Biochemist: This site on an Mth938-like domain-containing protein from Planctomycetota mixes nonpolar side chains with charged helices and loops that expose their backbone. How does a nanobody cover the greasy parts while satisfying the polar ones?

The target sequence is: MHIDSYQFGKIVIDGQSYTSDLIVLGDSVQADWWRKQGHSLTVEDLQTILKVKPSILVVGCGASGQMEVPDQTRQILKQHNIQIETFDSYKAVQKFNEFSEAGVNVAAAIHLTC

The starting nanobody is: EVQLVESGGGLVQPGGSLTLSCAASGFTFSTYSMAWYRQAPGKKRELVAGINDRGRAAYMDSVKGRFTISRDNAKNSVYLQMNSLRAEDTAVYYCAAGPSGRLFPIYWGQGTLVTVSS

The two are predicted to dock like this:
């Protein structure tokens, strides 16, 4: 799985365009990913991640990095042996591709806008 | 029959350097992705860095710029050069492997201890 490009409000993954927030897995995309609280990432929003159990979750916190990842969410992921790194969404795309190409079991949760 | 054997661990002062090695056998090394993980006392095991069969590497932010993963397919070996070591780098370091087309790891070494202390 490779992210071809990202700009505010649009991401292209394996040649397919998306305009809503999403989760990228090693072999698939969960499109139209929705969070219960728009600028806060809670563990309820990450049930696919808890099921798949990647080694690392890369979070794109929006084009300017404004989405919050609460300490409780980080602790629950750690309890499930899932490391988390958070970035603005431009850097998150870069980090996902780096881990994926290196053969690391990585997923990304990407907020496309502000 | 698959073996991953880490070596090079030891005691080092903060700011120092250390090179870890992992010798692999029992699989076709050149087609596998390799990684280093670490486990600090009382903590869960965590990824440090990975490298695919073509030599492309990725690093956790906590070590990027200080650590370098590399591989030598002729020697069936993967290395971790650790520079600017800090107390928080103290851990048992594990070599891990999986086929490049598969989410990894599926094989683990037994670990080598790195202690960073004055």

Structural biologist: Every structure and binding verdict here comes from computation, not experiment. Numbering runs sequentially along each chain, without an antibody scheme. Each variant is compared with the reference, the best design so far.

Biochemist: What does L103P do in CDR3?

Structural biologist: The binder's Leu103 rests against the target's Asn105. Proline is predicted to be deleterious, so leucine stays. No reliable pose emerges, perhaps because the loop, in its present sequence, cannot accommodate proline's restricted backbone.

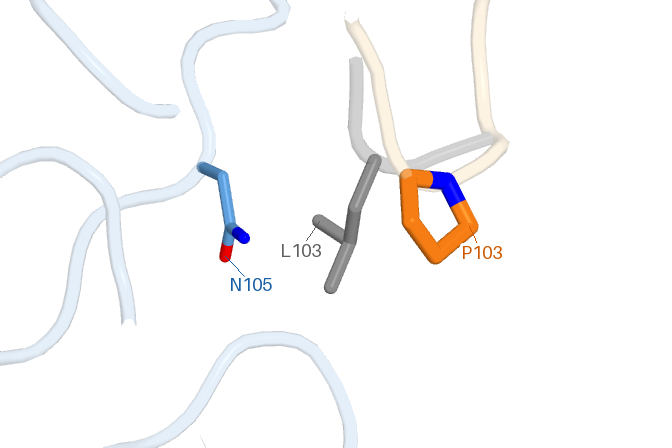
L103P beside target Asn105, with the old side chain gray, the new one orange and target residues blue. Each close-up shows one of several predicted models, with close polar atoms joined by dashes; only those that persist from model to model count as bonds in the text.

Biochemist: And F104G, next door?

Structural biologist: The binder's Phe104 only grazes target Ser55, Gly103 and Asn105. The variant scores above the reference and replaces it. Glycine makes little contact, but binder Arg102 gains packing and a salt bridge with target Asp27. Removing the ring may let the loop settle within reach of that carboxylate.

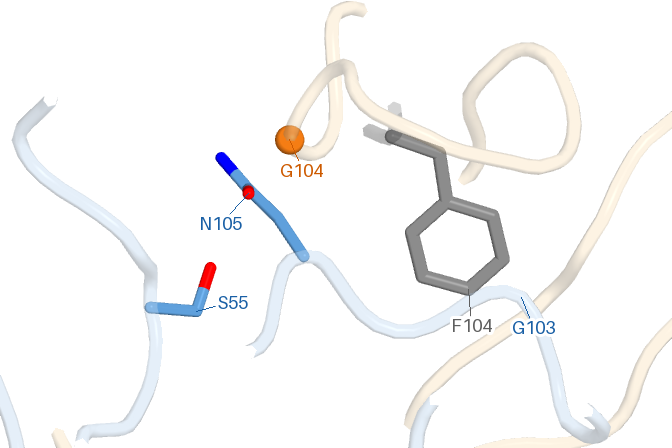
F104G with target Ser55, Gly103 and Asn105.

Biochemist: What about R56G in CDR2?

Structural biologist: The binder's Arg56 lies along target Glu101 and forms a salt bridge with it. This edit scores below the reference and is dropped. Glycine merely brushes target Ala102, so the likely cost is losing a long side chain against the glutamate.

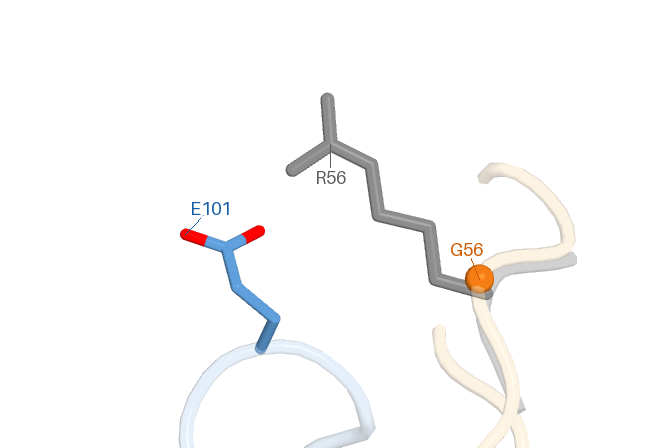
R56G with target Glu101.

Biochemist: How does A58H fare?

Structural biologist: Ala58, also in CDR2, sits against Glu98 and Phe99 on a target helix. Histidine is predicted to be strongly deleterious. The variant cannot be placed with confidence; an imidazole ring probably exceeds the space that a methyl group fills.

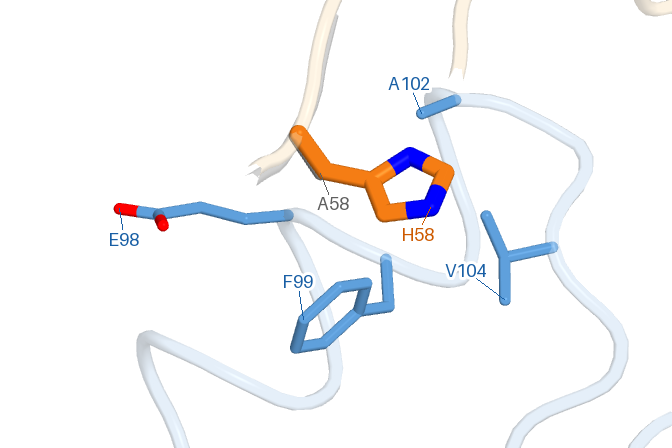
A58H laid onto the earlier design's pose, with target Glu98, Phe99, Ala102 and Val104.

Biochemist: And I51M?

Structural biologist: Ile51 of CDR2 has only glancing contact with target Ala102. The edit is predicted to be neutral, and isoleucine stays. Methionine makes the same faint contact, suggesting that neither side chain contributes much to the interface.

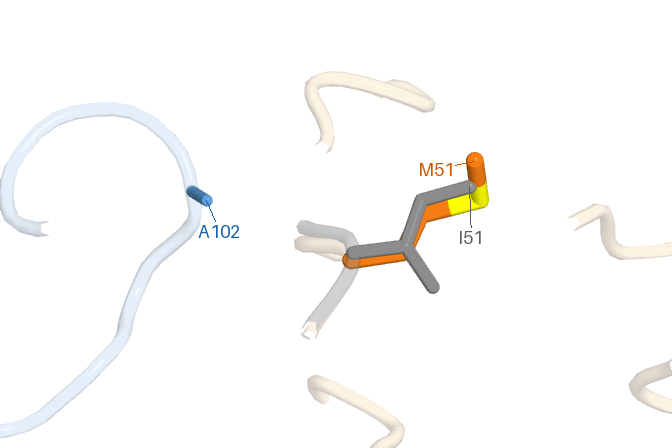
I51M with target Ala102.

Biochemist: What happens with G104Y?

Structural biologist: The binder's Gly104 skims target Ser55 and Asn105. Tyrosine scores far below the reference and yields no dependable pose. Since phenylalanine also does worse than glycine, an aromatic ring here seems to obstruct the fit of CDR3.

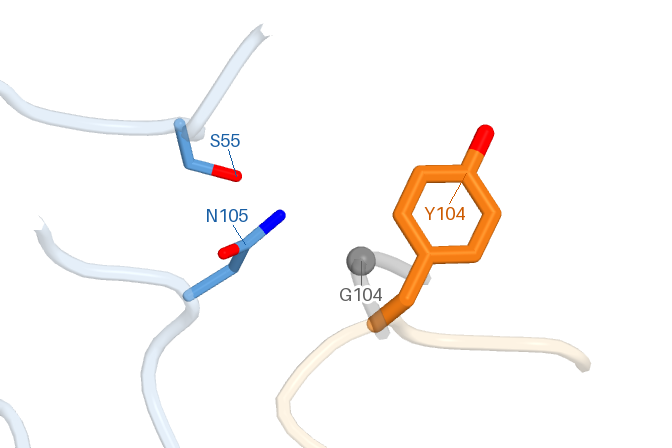
G104Y with target Ser55 and Asn105.

Biochemist: What does A58M do?

Structural biologist: It replaces the binder's methyl group against target Glu98 and Phe99 with a long, flexible side chain. This is predicted to be strongly deleterious. Again the pose is uncertain, and flexibility apparently cannot make up for the added volume.

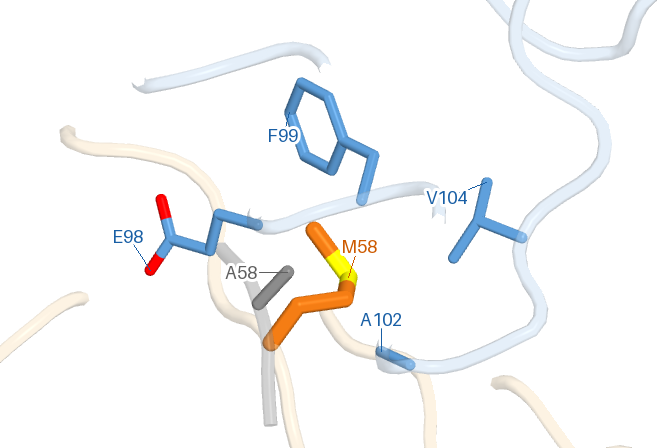
A58M with target Glu98, Phe99, Ala102 and Val104.

Biochemist: And S100G, in CDR3?

Structural biologist: The binder's Ser100 has no consistent contact with the target. Glycine is predicted to be beneficial and joins F104G in the reference. It only brushes target Gly103, so contacts don't explain the gain, though extra backbone freedom might.

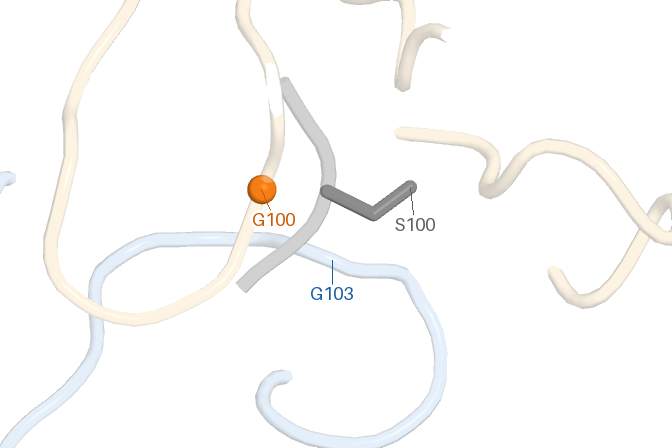
S100G with target Gly103.

Biochemist: How does R56K compare?

Structural biologist: The binder's Arg56 offers target Glu101 both packing and a salt bridge. Lysine scores level with the reference, so arginine stays. It keeps the packing without the salt bridge. Taken with the glycine variant, that suggests a long side chain matters more than this particular ion pair.

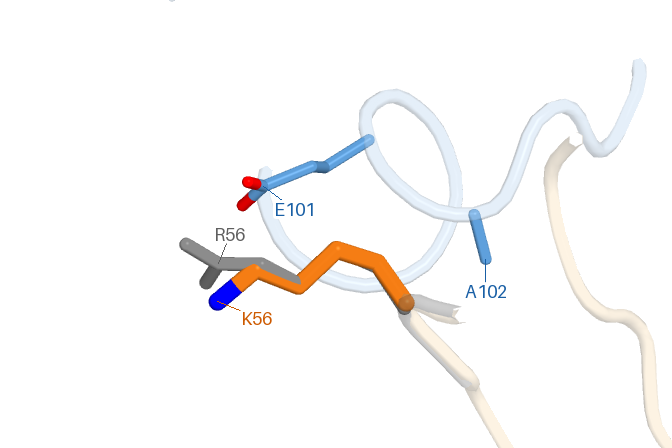
R56K with target Glu101 and Ala102.

Biochemist: What about S33Q in CDR1?

Structural biologist: The binder's Ser33 lightly touches target Ala102 and Gly103. The variant scores below the reference and is set aside. Glutamine does press against Gly103, and binder Lys44 gains contact with target Lys78, so the contacts leave the loss unexplained.

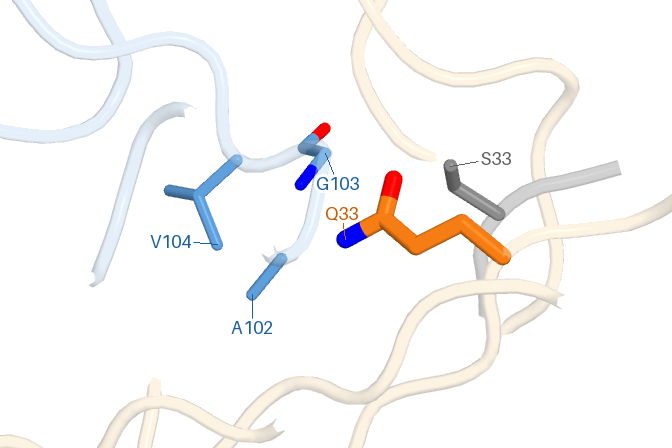
S33Q with target Ala102, Gly103 and Val104.

Biochemist: And G101T?

Structural biologist: Gly101 in CDR3 grazes the target loop at Gly103, Val104 and Asn105. Threonine is predicted to be neutral and is not kept. It lies against target Ser100, Gly103 and Val104, but lost backbone freedom may offset the added packing.

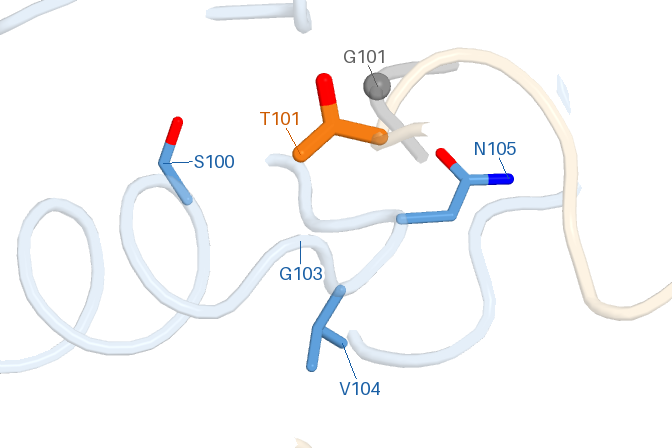
G101T with target Ser100, Gly103, Val104 and Asn105.

Biochemist: What does N52S change?

Structural biologist: Asn52 in CDR2 hydrogen-bonds to the backbone of target Glu101. It also rests on target Ala102, sharing a backbone-to-backbone hydrogen bond. Serine scores above the reference and is carried forward. All those contacts persist, and binder Lys44 gains contact with target Lys78. The shorter side chain may supply the same hydrogen bond with less crowding.

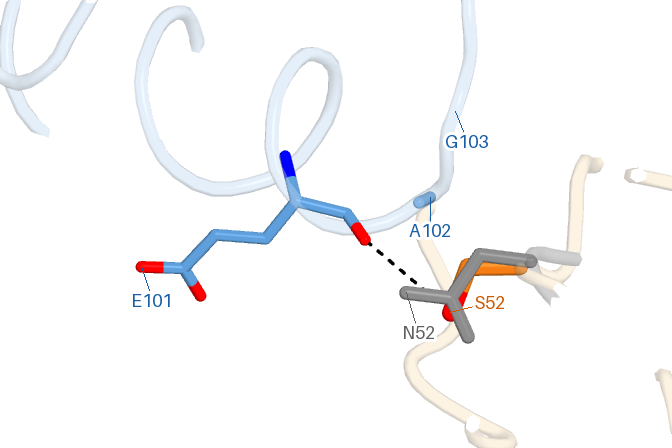
N52S with target Glu101, Ala102 and Gly103.

Biochemist: And A58N?

Structural biologist: The binder's Ala58 still meets target Glu98 and Phe99. Asparagine scores far below the reference, with no trustworthy pose. A ring, a flexible thioether and a polar amide all do poorly here, which points to size as the shared problem.

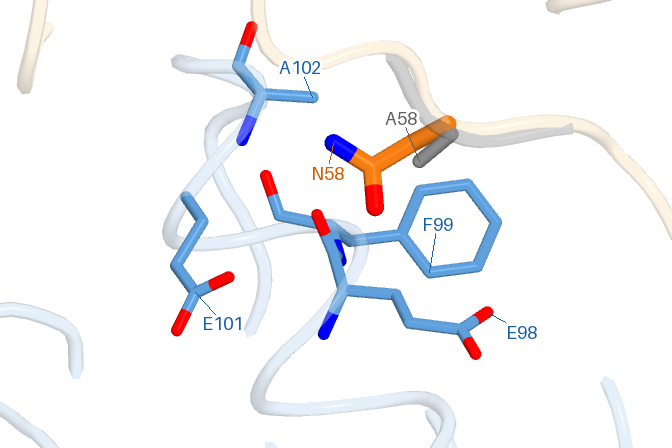
A58N laid onto the earlier design's pose, with target Glu98, Phe99, Glu101 and Ala102.

Biochemist: What does L103P do in the current reference?

Structural biologist: The binder's Leu103 now scarcely reaches target Asn105. This time proline is predicted to be beneficial, and it is kept. Its backbone hydrogen-bonds to Asn105, while binder Arg102 gives up its own backbone bond to that residue and lies against both it and target Val52. Binder Gly101 gains a backbone-to-backbone hydrogen bond with target Gly103.

The two proline variants differ by F104G, S100G and N52S. The nearby glycines plausibly let the loop accommodate a rigid residue, but no variant isolates which edit is responsible.

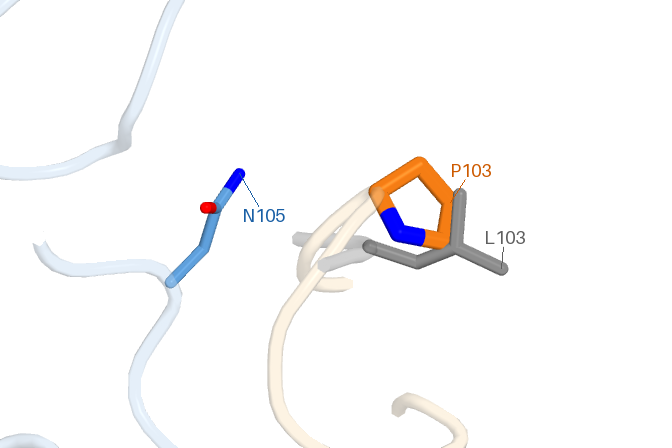
L103P with target Asn105.

Biochemist: How about G98D?

Structural biologist: Gly98 in CDR3 makes no lasting target contact. Aspartate is predicted to be deleterious, so glycine remains. The new side chain hardly reaches target Gly103 and Asn105. Meanwhile binder Ser52 and Gly101 lose their hydrogen bonds to target Glu101 and Gly103, respectively, and binder Glu46 leaves target Gln83. Added bulk or charge may shift how the whole nanobody sits.

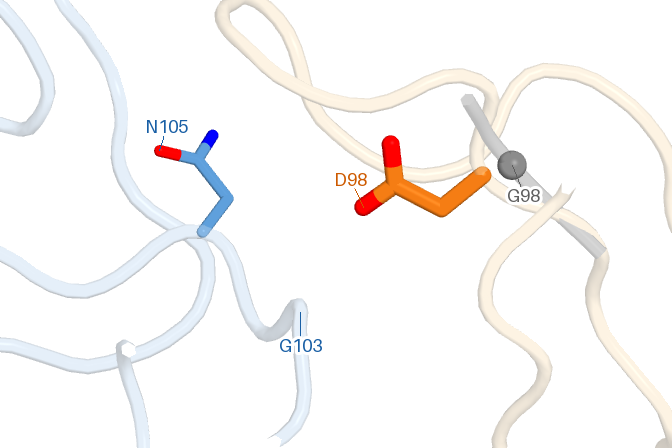
G98D with target Gly103 and Asn105.

Biochemist: What happens with G50I?

Structural biologist: Gly50 in CDR2 sits just within reach of target Ala102 and Val104. Isoleucine scores far below the reference. No convincing pose results, probably because a branched side chain has no room between the proteins.

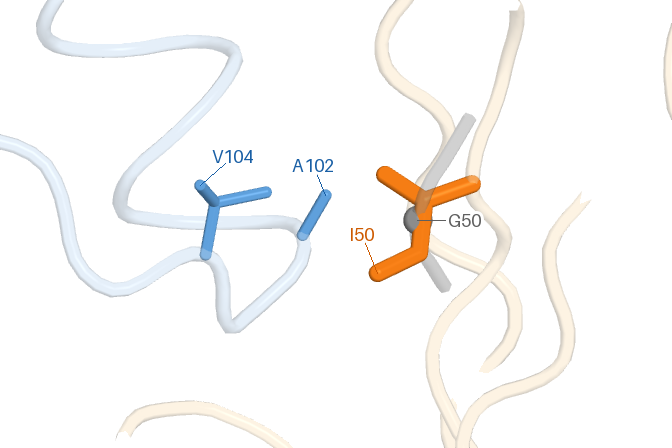
G50I with target Ala102 and Val104.

Biochemist: And G50V?

Structural biologist: It replaces the same glycine beside target Ala102 and Val104, and it too is predicted to be strongly deleterious. Valine contacts Val104, and binder Leu47 reaches target Ile56. However, binder Ser33 leaves target Gly103, and binder Tyr37 and Ser52 lose their hydrogen bonds to target Ser55 and Glu101. Valine seems to act as a wedge, gaining nonpolar contact at the expense of its surroundings.

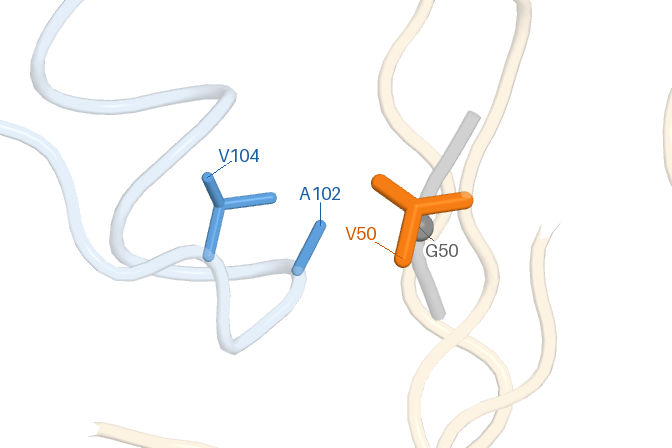
G50V with target Ala102 and Val104.

Biochemist: What about S33T?

Structural biologist: In this reference, binder Ser33 rests against target Gly103. Threonine is predicted to be neutral, so serine stays. The contact is unchanged, suggesting room for an extra methyl group, though perhaps not for glutamine's length.

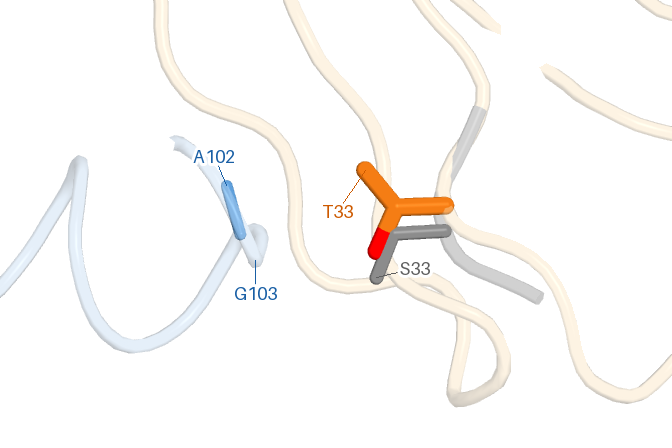
S33T with target Ala102 and Gly103.

Biochemist: Which design is best overall?

Structural biologist: The one carrying N52S, S100G, L103P and F104G. It scores far above the start, and its interface is predicted with confidence.

Its sequence is: EVQLVESGGGLVQPGGSLTLSCAASGFTFSTYSMAWYRQAPGKKRELVAGISDRGRAAYMDSVKGRFTISRDNAKNSVYLQMNSLRAEDTAVYYCAAGPGGRPGPIYWGQGTLVTVSS

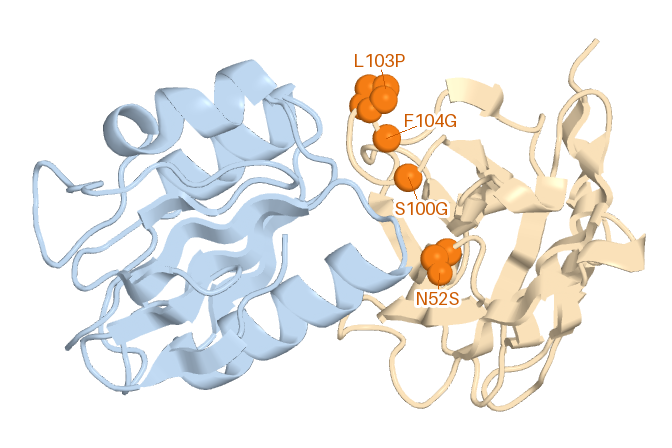
The final complex, with the target pale blue, the binder pale orange and side chains that differ from the start as orange spheres.

Biochemist: So what does this target want from a binder?

Structural biologist: The predictions favor a broad contact that uses the nanobody's framework. Binder Leu47 covers target Phe99 and Val104, and binder Met60 covers Ile56 and Phe99. Around them, binder Tyr37 hydrogen-bonds to target Ser55, while binder Asp61 and Lys64 form salt bridges with target Lys95 and Glu98. No variant tests these positions, so their importance is inferred from the modelled contacts.

In CDR2, the predictions favor small residues near the end of the target helix: glycine at 50, alanine at 58 and a hydrogen-bonding serine at 52. Position 56 suits a long arginine or lysine against target Glu101, and position 33 in CDR1 accepts serine or threonine.

In CDR3, they favor glycine at 98, 100 and 104, with proline at 103 helping only in the edited background. That loop bonds through its backbone to target Gly103 and Asn105 and brings binder Arg102 to target Asp27. The things to avoid are larger side chains at binder positions 50 and 58, aromatic rings at 104, aspartate at 98, glutamine at 33 and glycine at 56.